# Editing a nanobody against a Streptococcus cytosolic protein

Target, a cytosolic protein from Streptococcus (possibly one domain of it): MDITNFIPSQRQAMLERFQQVEALGLGAVRIELKVANPVGIIYECYIMSGENYFSDQAVVSFRILYEKDLDRISLDVVDIPGRSSLSNYLQLLEIFEGLQHYLNREFAKVKNT

Starting nanobody, numbered sequentially along the chain: QVQLQESGGGLVQAGGSLRLSCAASGRTISNYVMGWFRQAPGKEREFVAAISRSGSGTKYVDSVKGRFTISRDNSKNTVYLEMNSLKPEDTAVYYCGAIDPFQSGRFRLDNADYWGQGTQVTVSS

Predicted structure:
Amino acid sequence: MDITNFIPSQRQAMLERFQQVEALGLGAVRIELKVANPVGIIYECYIMSGENYFSDQAVVSFRILYEKDLDRISLDVVDIPGRSSLSNYLQLLEIFEGLQHYLNREFAKVKNT
Amino acid sequence: QVQLQESGGGLVQAGGSLRLSCAASGRTISNYVMGWFRQAPGKEREFVAAISRSGSGTKYVDSVKGRFTISRDNSKNTVYLEMNSLKPEDTAVYYCGAIDPFQSGRFRLDNADYWGQGTQVTVSS
């Protein structure tokens, strides 16, 4: 299974983790697919404060990226502190690092099939 | 796939109130941003209100702000639009829409991925 079919297959698992973010009071996740091409796939995950969910101003954002040369899913931080407390940021980073680890483990199971 | 059914429309005098409901089936709406839209005769469909997945965030078109309230009850798989201080210019078919957060491209409020059939609201002077 290639990455372009793999990431959509994980939609529900990703949404469950995003619900965890919200349940912990860390914000709400808004997701945009930015790039899908033979070299990589990029999802940007914007953490929105409650009443500002529909604004253009995230409190922090993460990028979930597949790079074909590395054959792995990585996590980047795109927008950073000044809008989120350090404690909230570290909890979010832990959750998103866990998602990255989960996605790589699941992709390893299917990528040679 | 989400199936949406609006109810609660009707005829009301200016200054009156109505409560619209949007019942969902097929899938739970807890993972969707939900919205209300309206289309008056001879006009394009316009955004009215939206509510985030948890209900913590809301957005309204300026012309209804302070008069309309969107809410959701995920346990009942239902979204509501409480409409107060109705004006003749609020006359339209009202549609419920569901927005899948896994859409390609920029997140937008001017369209939805799933639509209800609509319910008529008519406000007489």

All structures and binding outcomes here are computed predictions, with no measurements behind them.

## Gly57 to Trp, Lys59 to Thr, Ser104 to Gly, Leu109 to Thr

These four edits greatly diminished predicted binding relative to the starting design, the first baseline. The binder's Lys59 and Leu109 had rested against target Phe54, with Gly57 nearby. Shortening both side chains while adding a bulky ring may have spoiled that fit, but the mutant could not be placed reliably.

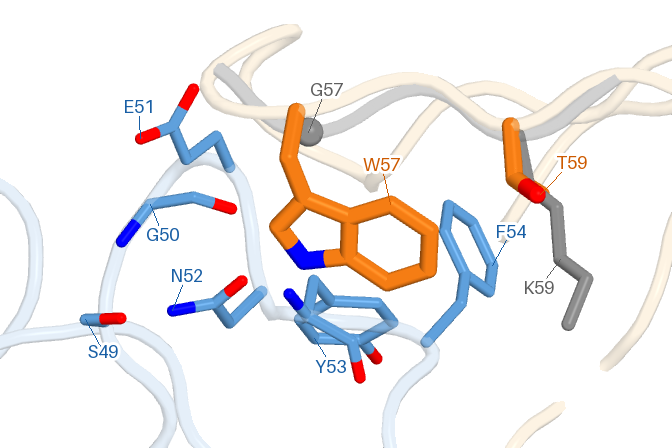
Gly57 to Trp and Lys59 to Thr overlaid on the earlier pose near target Tyr53 and Phe54, with old side chains gray, new ones orange and target residues blue. These views use one predicted model apiece and draw its polar contacts as dashes; only those that persist from model to model count as bonds in the text.

## Gly57 to Ala, Phe102 to Arg

Following these edits, the target was predicted to be bound far worse than by the baseline. Phe102, in CDR3, had sat among target Arg11, Met14, Leu15, Ile31 and Tyr43. A positive charge would plausibly suit this largely nonpolar pocket poorly, though no dependable pose emerged to show it.

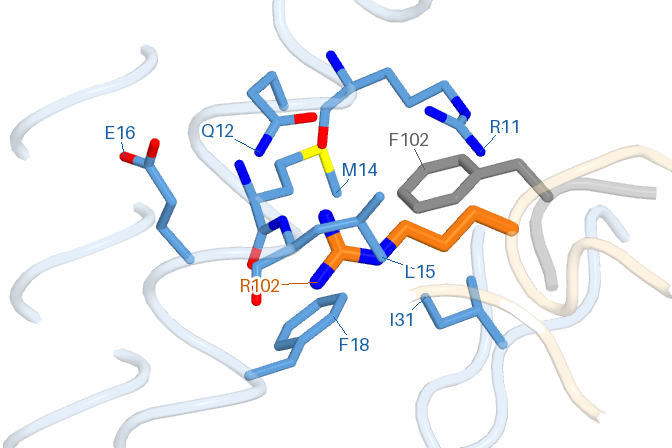
Phe102 to Arg overlaid on the earlier pose near target Arg11, Met14, Leu15 and Ile31.

## Ser104 to Glu

When Ser104 to Glu was introduced, predicted binding declined. The serine had only grazed target Leu33 and the mutant's placement was uncertain, so the contacts don't explain the loss.

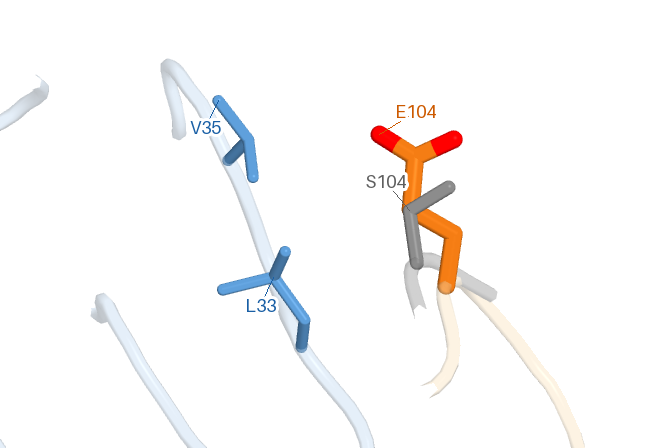
Ser104 to Glu beside target Leu33 and Val35.

## Lys59 to Trp, Ser104 to Lys, Phe107 to Asp

The binder bearing these edits badly underperformed the baseline in the prediction and found no clear binding position. Phe107 had lain against target Arg30, Glu32 and Phe54. Aspartate removed that ring and could repel Glu32, although the other two edits may have contributed.

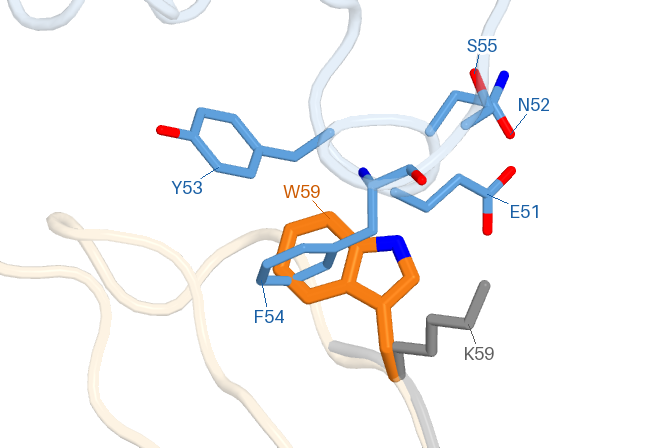
Lys59 to Trp overlaid on the earlier pose near target Tyr53 and Phe54.

## Thr58 to Gln, Asp100 to Pro, Phe102 to Lys, Phe107 to Pro

For this mutant, expected binding was far weaker than the baseline's, with no trustworthy pose. It gave up both CDR3 phenylalanines and the acid that formed a salt bridge with target Arg11, so no single loss can be blamed.

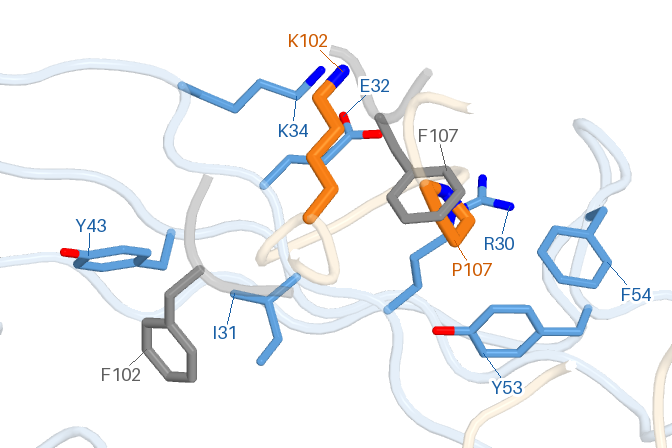
Phe102 to Lys and Phe107 to Pro overlaid on the earlier pose near target Ile31, Glu32, Tyr43 and Phe54.

## Ser52 to Val, Ser56 to Lys, Arg106 to Leu, Phe107 to Val

Given these edits, the model expected greatly diminished binding and left the complex unresolved. Ser52 had touched target Tyr53, while Ser56 and Arg106 were peripheral. Valine at 107 may have been too short to span target Arg30, Glu32 and Phe54.

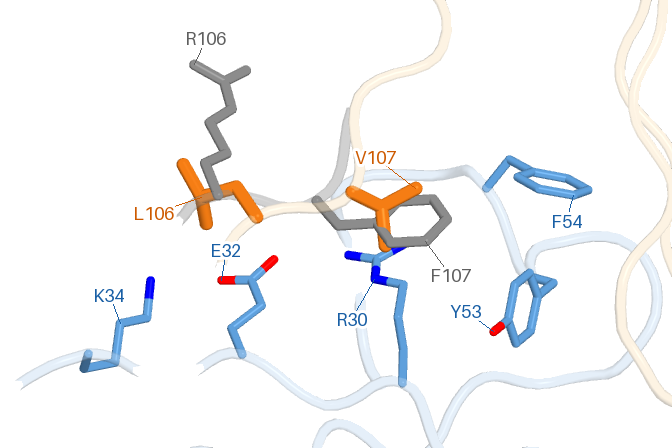
Phe107 to Val and Arg106 to Leu overlaid on the earlier pose near target Arg30, Glu32 and Phe54.

## Arg53 to Trp

Arg53 to Trp enhanced predicted binding, and this mutant became the baseline. The CDR2 arginine had offered just a hydrogen bond to the backbone of target Val29. Tryptophan kept that bond and also nestled against target Leu15, Phe18, Gln19 and Ala28, while the binder's Phe102 lost touch with Leu15. The indole probably helped by covering a mostly nonpolar patch while still supplying a hydrogen bond donor.

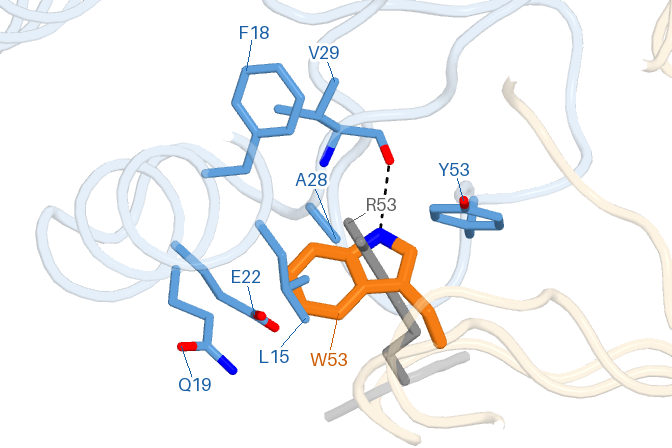
Arg53 to Trp among target Leu15, Phe18, Gln19, Ala28 and Val29.

## Arg27 to Gln, Pro101 to Asn, Ser104 to Tyr

Following these edits, predicted binding was far worse than the baseline's. Glutamine removed a like charge near target Arg11, which looked sensible. However, Pro101 lay near target Ile31 and Ser104 made a backbone hydrogen bond with target Leu33, so replacing them may have disturbed CDR3. No reliable pose was available to check.

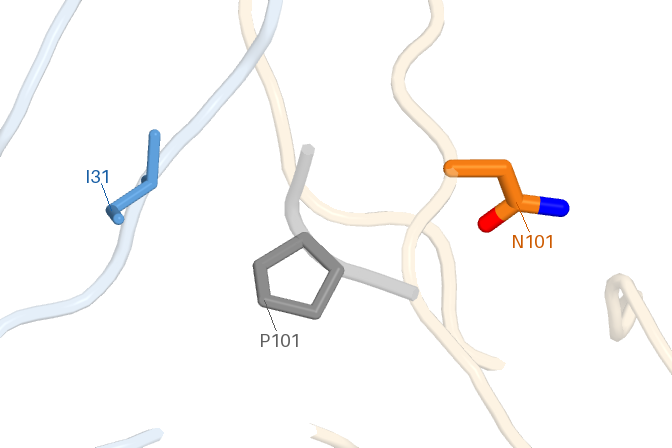
Pro101 to Asn overlaid on the earlier pose near target Ile31.

## Ser54 to Lys, Pro101 to Leu

When this pair was introduced, predicted binding declined sharply and the binder's position became unclear. Ser54 had hydrogen-bonded to target Glu22, whereas Pro101 made only marginal contacts. Lysine complements glutamate in charge but may have been too long for that spot.

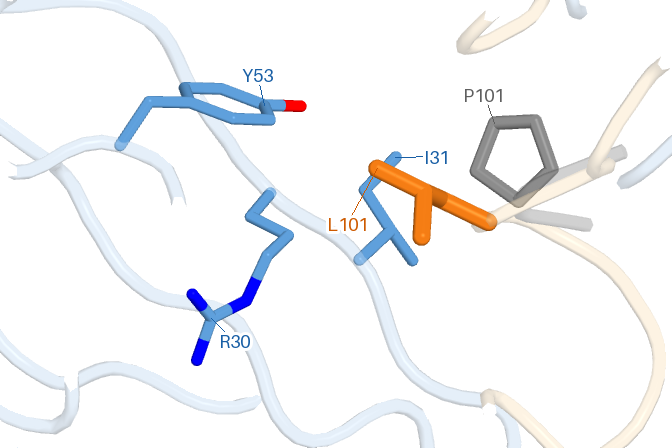
Pro101 to Leu overlaid on the earlier pose near target Arg30, Ile31 and Tyr53.

## Arg27 to Leu, Ala50 to Ser, Ser52 to Asn, Phe102 to His

The binder bearing these edits was predicted to fall far short of the baseline and could not be docked convincingly. Ala50 and Ser52 had met target Phe54 and Tyr53, and Phe102 had filled the pocket by target Met14 and Ile31. Added polarity at all three positions was a plausible cause.

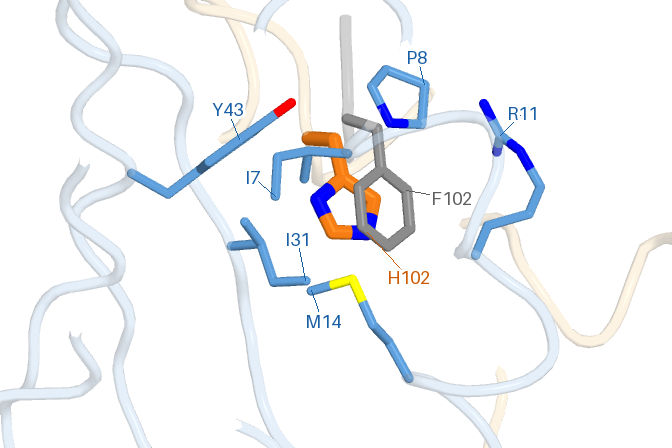
Phe102 to His overlaid on the earlier pose near target Pro8, Met14, Ile31 and Tyr43.

## Ile51 to Tyr, Asp100 to Tyr, Ser104 to Ala, Phe107 to Met

For this mutant, expected binding was much weaker than the baseline's, and its pose was doubtful. It lost the acid paired with target Arg11 and the ring against target Arg30, Glu32 and Phe54. Either loss could have mattered.

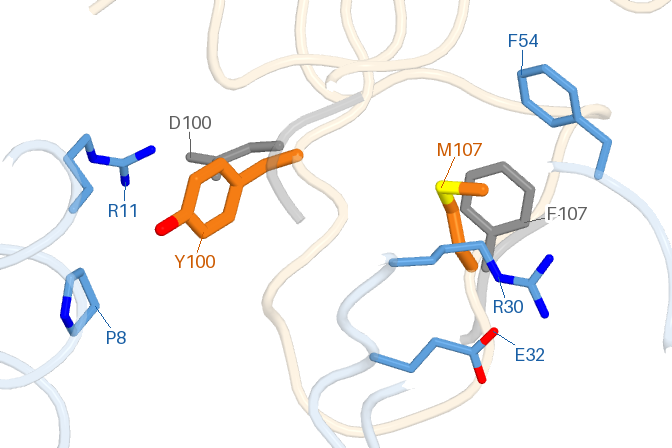
Phe107 to Met and Asp100 to Tyr overlaid on the earlier pose near target Arg11, Arg30, Glu32 and Phe54.

## Asn31 to Trp, Ser52 to Ile, Trp53 to Ile, Asp100 to Gln

Given these edits, the model expected far poorer binding and settled on no firm arrangement. Isoleucine lacked Trp53's broad ring and side-chain donor, and glutamine could not form a salt bridge with target Arg11. Tryptophan at 31 may also have crowded target Leu15.

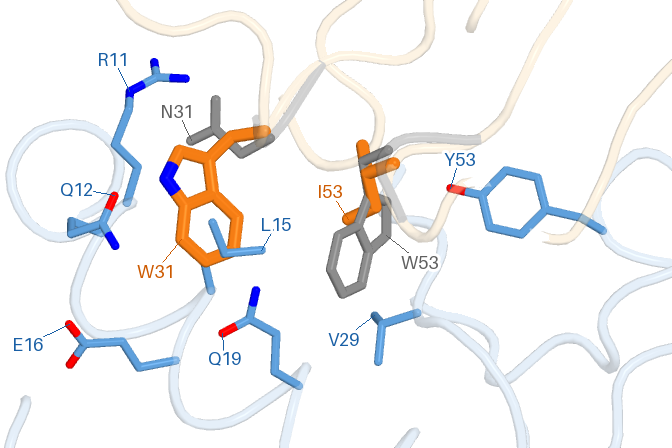
Trp53 to Ile and Asn31 to Trp overlaid on the earlier pose near target Arg11, Leu15, Gln19 and Val29.

## Val33 to Ile, Gly57 to Ala

Together, these edits enhanced predicted binding, and both entered the baseline. Ile33 kept valine's contact with target Phe54, and Ala57 leaned on target Tyr53, which glycine had only skimmed. Elsewhere, Phe102 regained target Leu15, while Arg106 took over from Phe107 against target Glu32 and formed a salt bridge with target Asp56.

Small nonpolar additions seemed to suit the target's aromatic loop, though neither edit was tested alone. Ala57's success here pointed to Arg102 as the likelier problem in their earlier pairing.

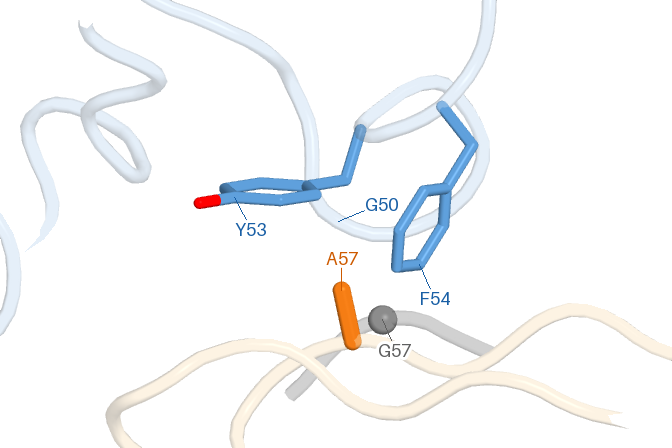
Gly57 to Ala beside target Gly50, Tyr53 and Phe54.

## Ser56 to Glu, Asp100 to Glu, Phe107 to Met

Following these edits, the target was predicted to be bound far worse, with no credible pose. Ser56 had hydrogen-bonded to target Glu22, so glutamate there risked repulsion. Glu100 kept the charge facing target Arg11 but changed its reach, and Met107 removed a ring from beside target Phe54.

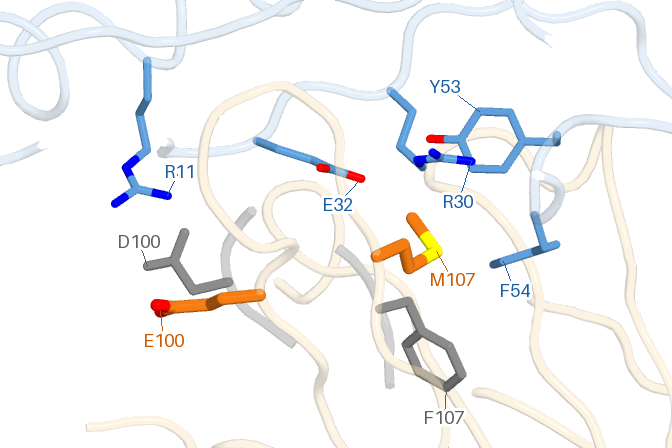
Phe107 to Met and Asp100 to Glu overlaid on the earlier pose near target Arg11 and Phe54.

## Asp100 to Tyr

When Asp100 to Tyr was introduced alone, predicted binding declined steeply. Tyrosine touched target Arg11, Gln12 and Leu15 and hydrogen-bonded to Gln12, but the salt bridge with Arg11 was gone. CDR3 also gained backbone bonds to target Leu33 while losing its bond to target Tyr43 and Pro101's contact with target Ile31. The new contacts apparently could not make up for the charge pair and the loop's former seating.

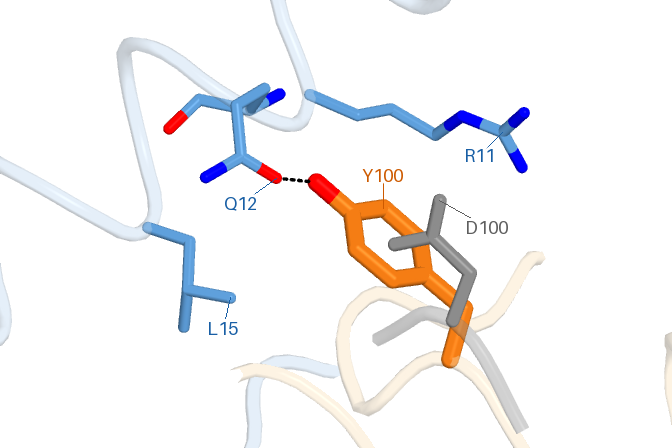
Asp100 to Tyr near target Arg11, Gln12 and Leu15, with the old binder overlaid on the new pose.

## Phe102 to Leu

The binder bearing Phe102 to Leu underperformed the baseline by a wide predicted margin. Leucine still reached target Arg11, Leu15 and Ile31 but lost Met14 and Tyr43, including the backbone hydrogen bond. The binder's Arg106 also lost its salt bridge, although Phe107 and Leu109 gained contacts. In this setting, the smaller side chain seemed to underfill the pocket.

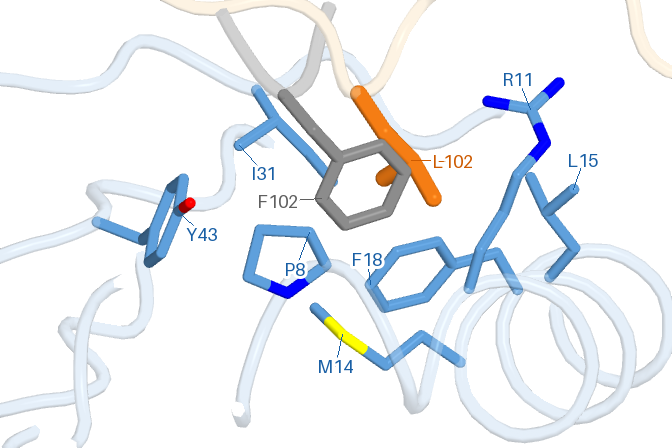
Phe102 to Leu among target Arg11, Met14, Leu15, Ile31 and Tyr43.

## Ile51 to Leu, Pro101 to Leu, Gly105 to Ser

For this mutant, expected binding was stronger than the baseline's, and all three edits were carried forward. Their own contacts didn't explain it: Leu101 touched target Ile31 as proline had, and positions 51 and 105 stayed marginal. Elsewhere, Phe107 gained target Arg30 and Glu32, Arg27 met target Arg11, and Arg106 lost its hold on target Glu32 and Asp56. CDR3 may have settled differently. Since Leu101 was accepted here, Lys54 looked the likelier trouble in their earlier pairing.

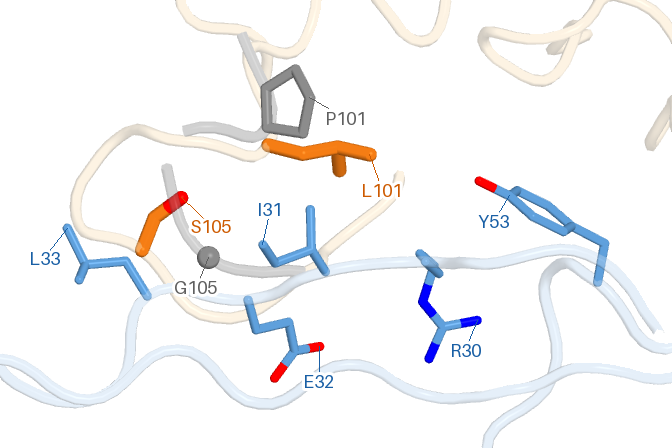
Pro101 to Leu and Gly105 to Ser near target Ile31, Glu32 and Leu33.

## Asn31 to Leu, Phe102 to Leu

Given this pair, the model expected greatly diminished binding. Leu31 touched target Arg11, as asparagine had. Leu102 kept target Arg11 and Tyr43, with the backbone bond, and gained Ile31, but lost Met14 and Leu15. Poorer coverage of that helix was a possible cause.

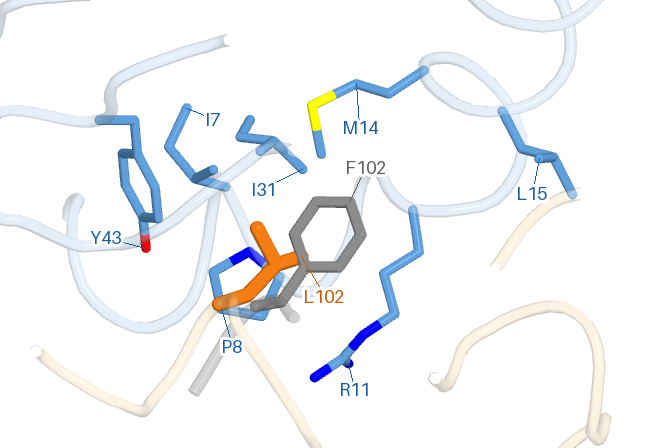
Phe102 to Leu near target Arg11, Met14, Leu15, Ile31 and Tyr43.

## Asn31 to Leu, Leu51 to Ile, Lys59 to Ser, Phe102 to Leu

These four edits enhanced predicted binding and were kept. Leu31 now lay against target Leu15 and Phe18 rather than Arg11. Leu102 touched target Arg11, Met14 and Ile31 and held the backbone bond to Tyr43. The binder's Ser30 gained target Leu15 and Trp53 gained target Glu22, while Phe107 lost some contact with target Glu32.

Only Ile51 and Ser59 separated this mutant from the previous one, so one or both made the difference. Their contacts didn't show how, since position 51 still brushed target Phe54 and Ser59 met it as lysine had. Perhaps a small repositioning let both leucines cover the helix.

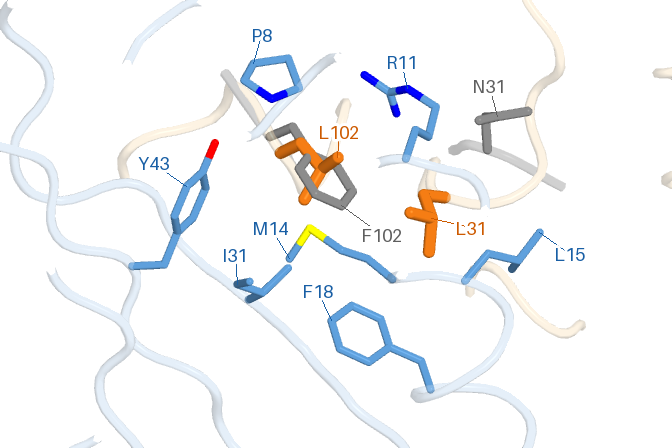
Phe102 to Leu and Asn31 to Leu near target Arg11, Met14, Leu15, Phe18 and Ile31.

## What this target wants from a binder

That last mutant was the best overall, with a confidently modelled interface and far better predicted binding than the start.

Final sequence: QVQLQESGGGLVQAGGSLRLSCAASGRTISLYIMGWFRQAPGKEREFVAAISWSGSATSYVDSVKGRFTISRDNSKNTVYLEMNSLKPEDTAVYYCGAIDLLQSSRFRLDNADYWGQGTQVTVSS

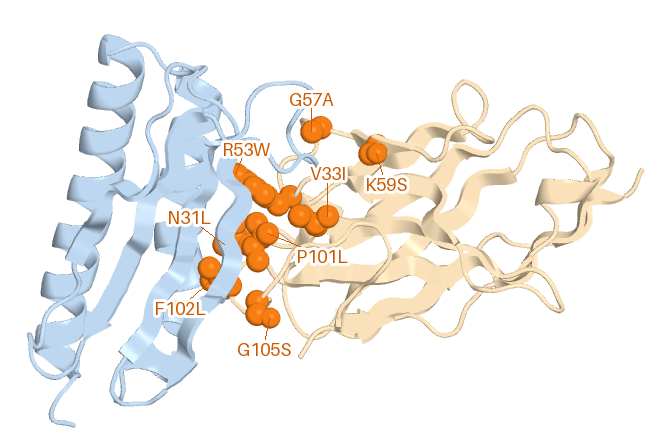
The whole final complex, with the target pale blue, the binder pale orange and side chains that differ from the start as orange spheres.

The predictions favored nonpolar cover for the target's Met14, Leu15 and Phe18. Trp at binder position 53 was the clearest gain, combining a broad ring with a hydrogen bond to target Val29. Position 102 suited Phe, and Leu succeeded only alongside Leu31, Ile51 and Ser59.

They also favored keeping Asp100 opposite target Arg11, and small hydroxyl side chains at binder positions 54 and 56 facing target Glu22. The target's Tyr53 and Phe54 were best met by compact residues at 50, 52, 57 and 59, supported by Ile33, Phe107 and Leu109. CDR3 backbone bonds to target Glu32, Leu33 and Tyr43 completed the interface.

The predictions argued against Tyr at 100 and Glu at 104, each tested alone. Charged or polar residues at 102 and any replacement of Phe107 also fared badly, though only in combinations, so those warnings are less certain.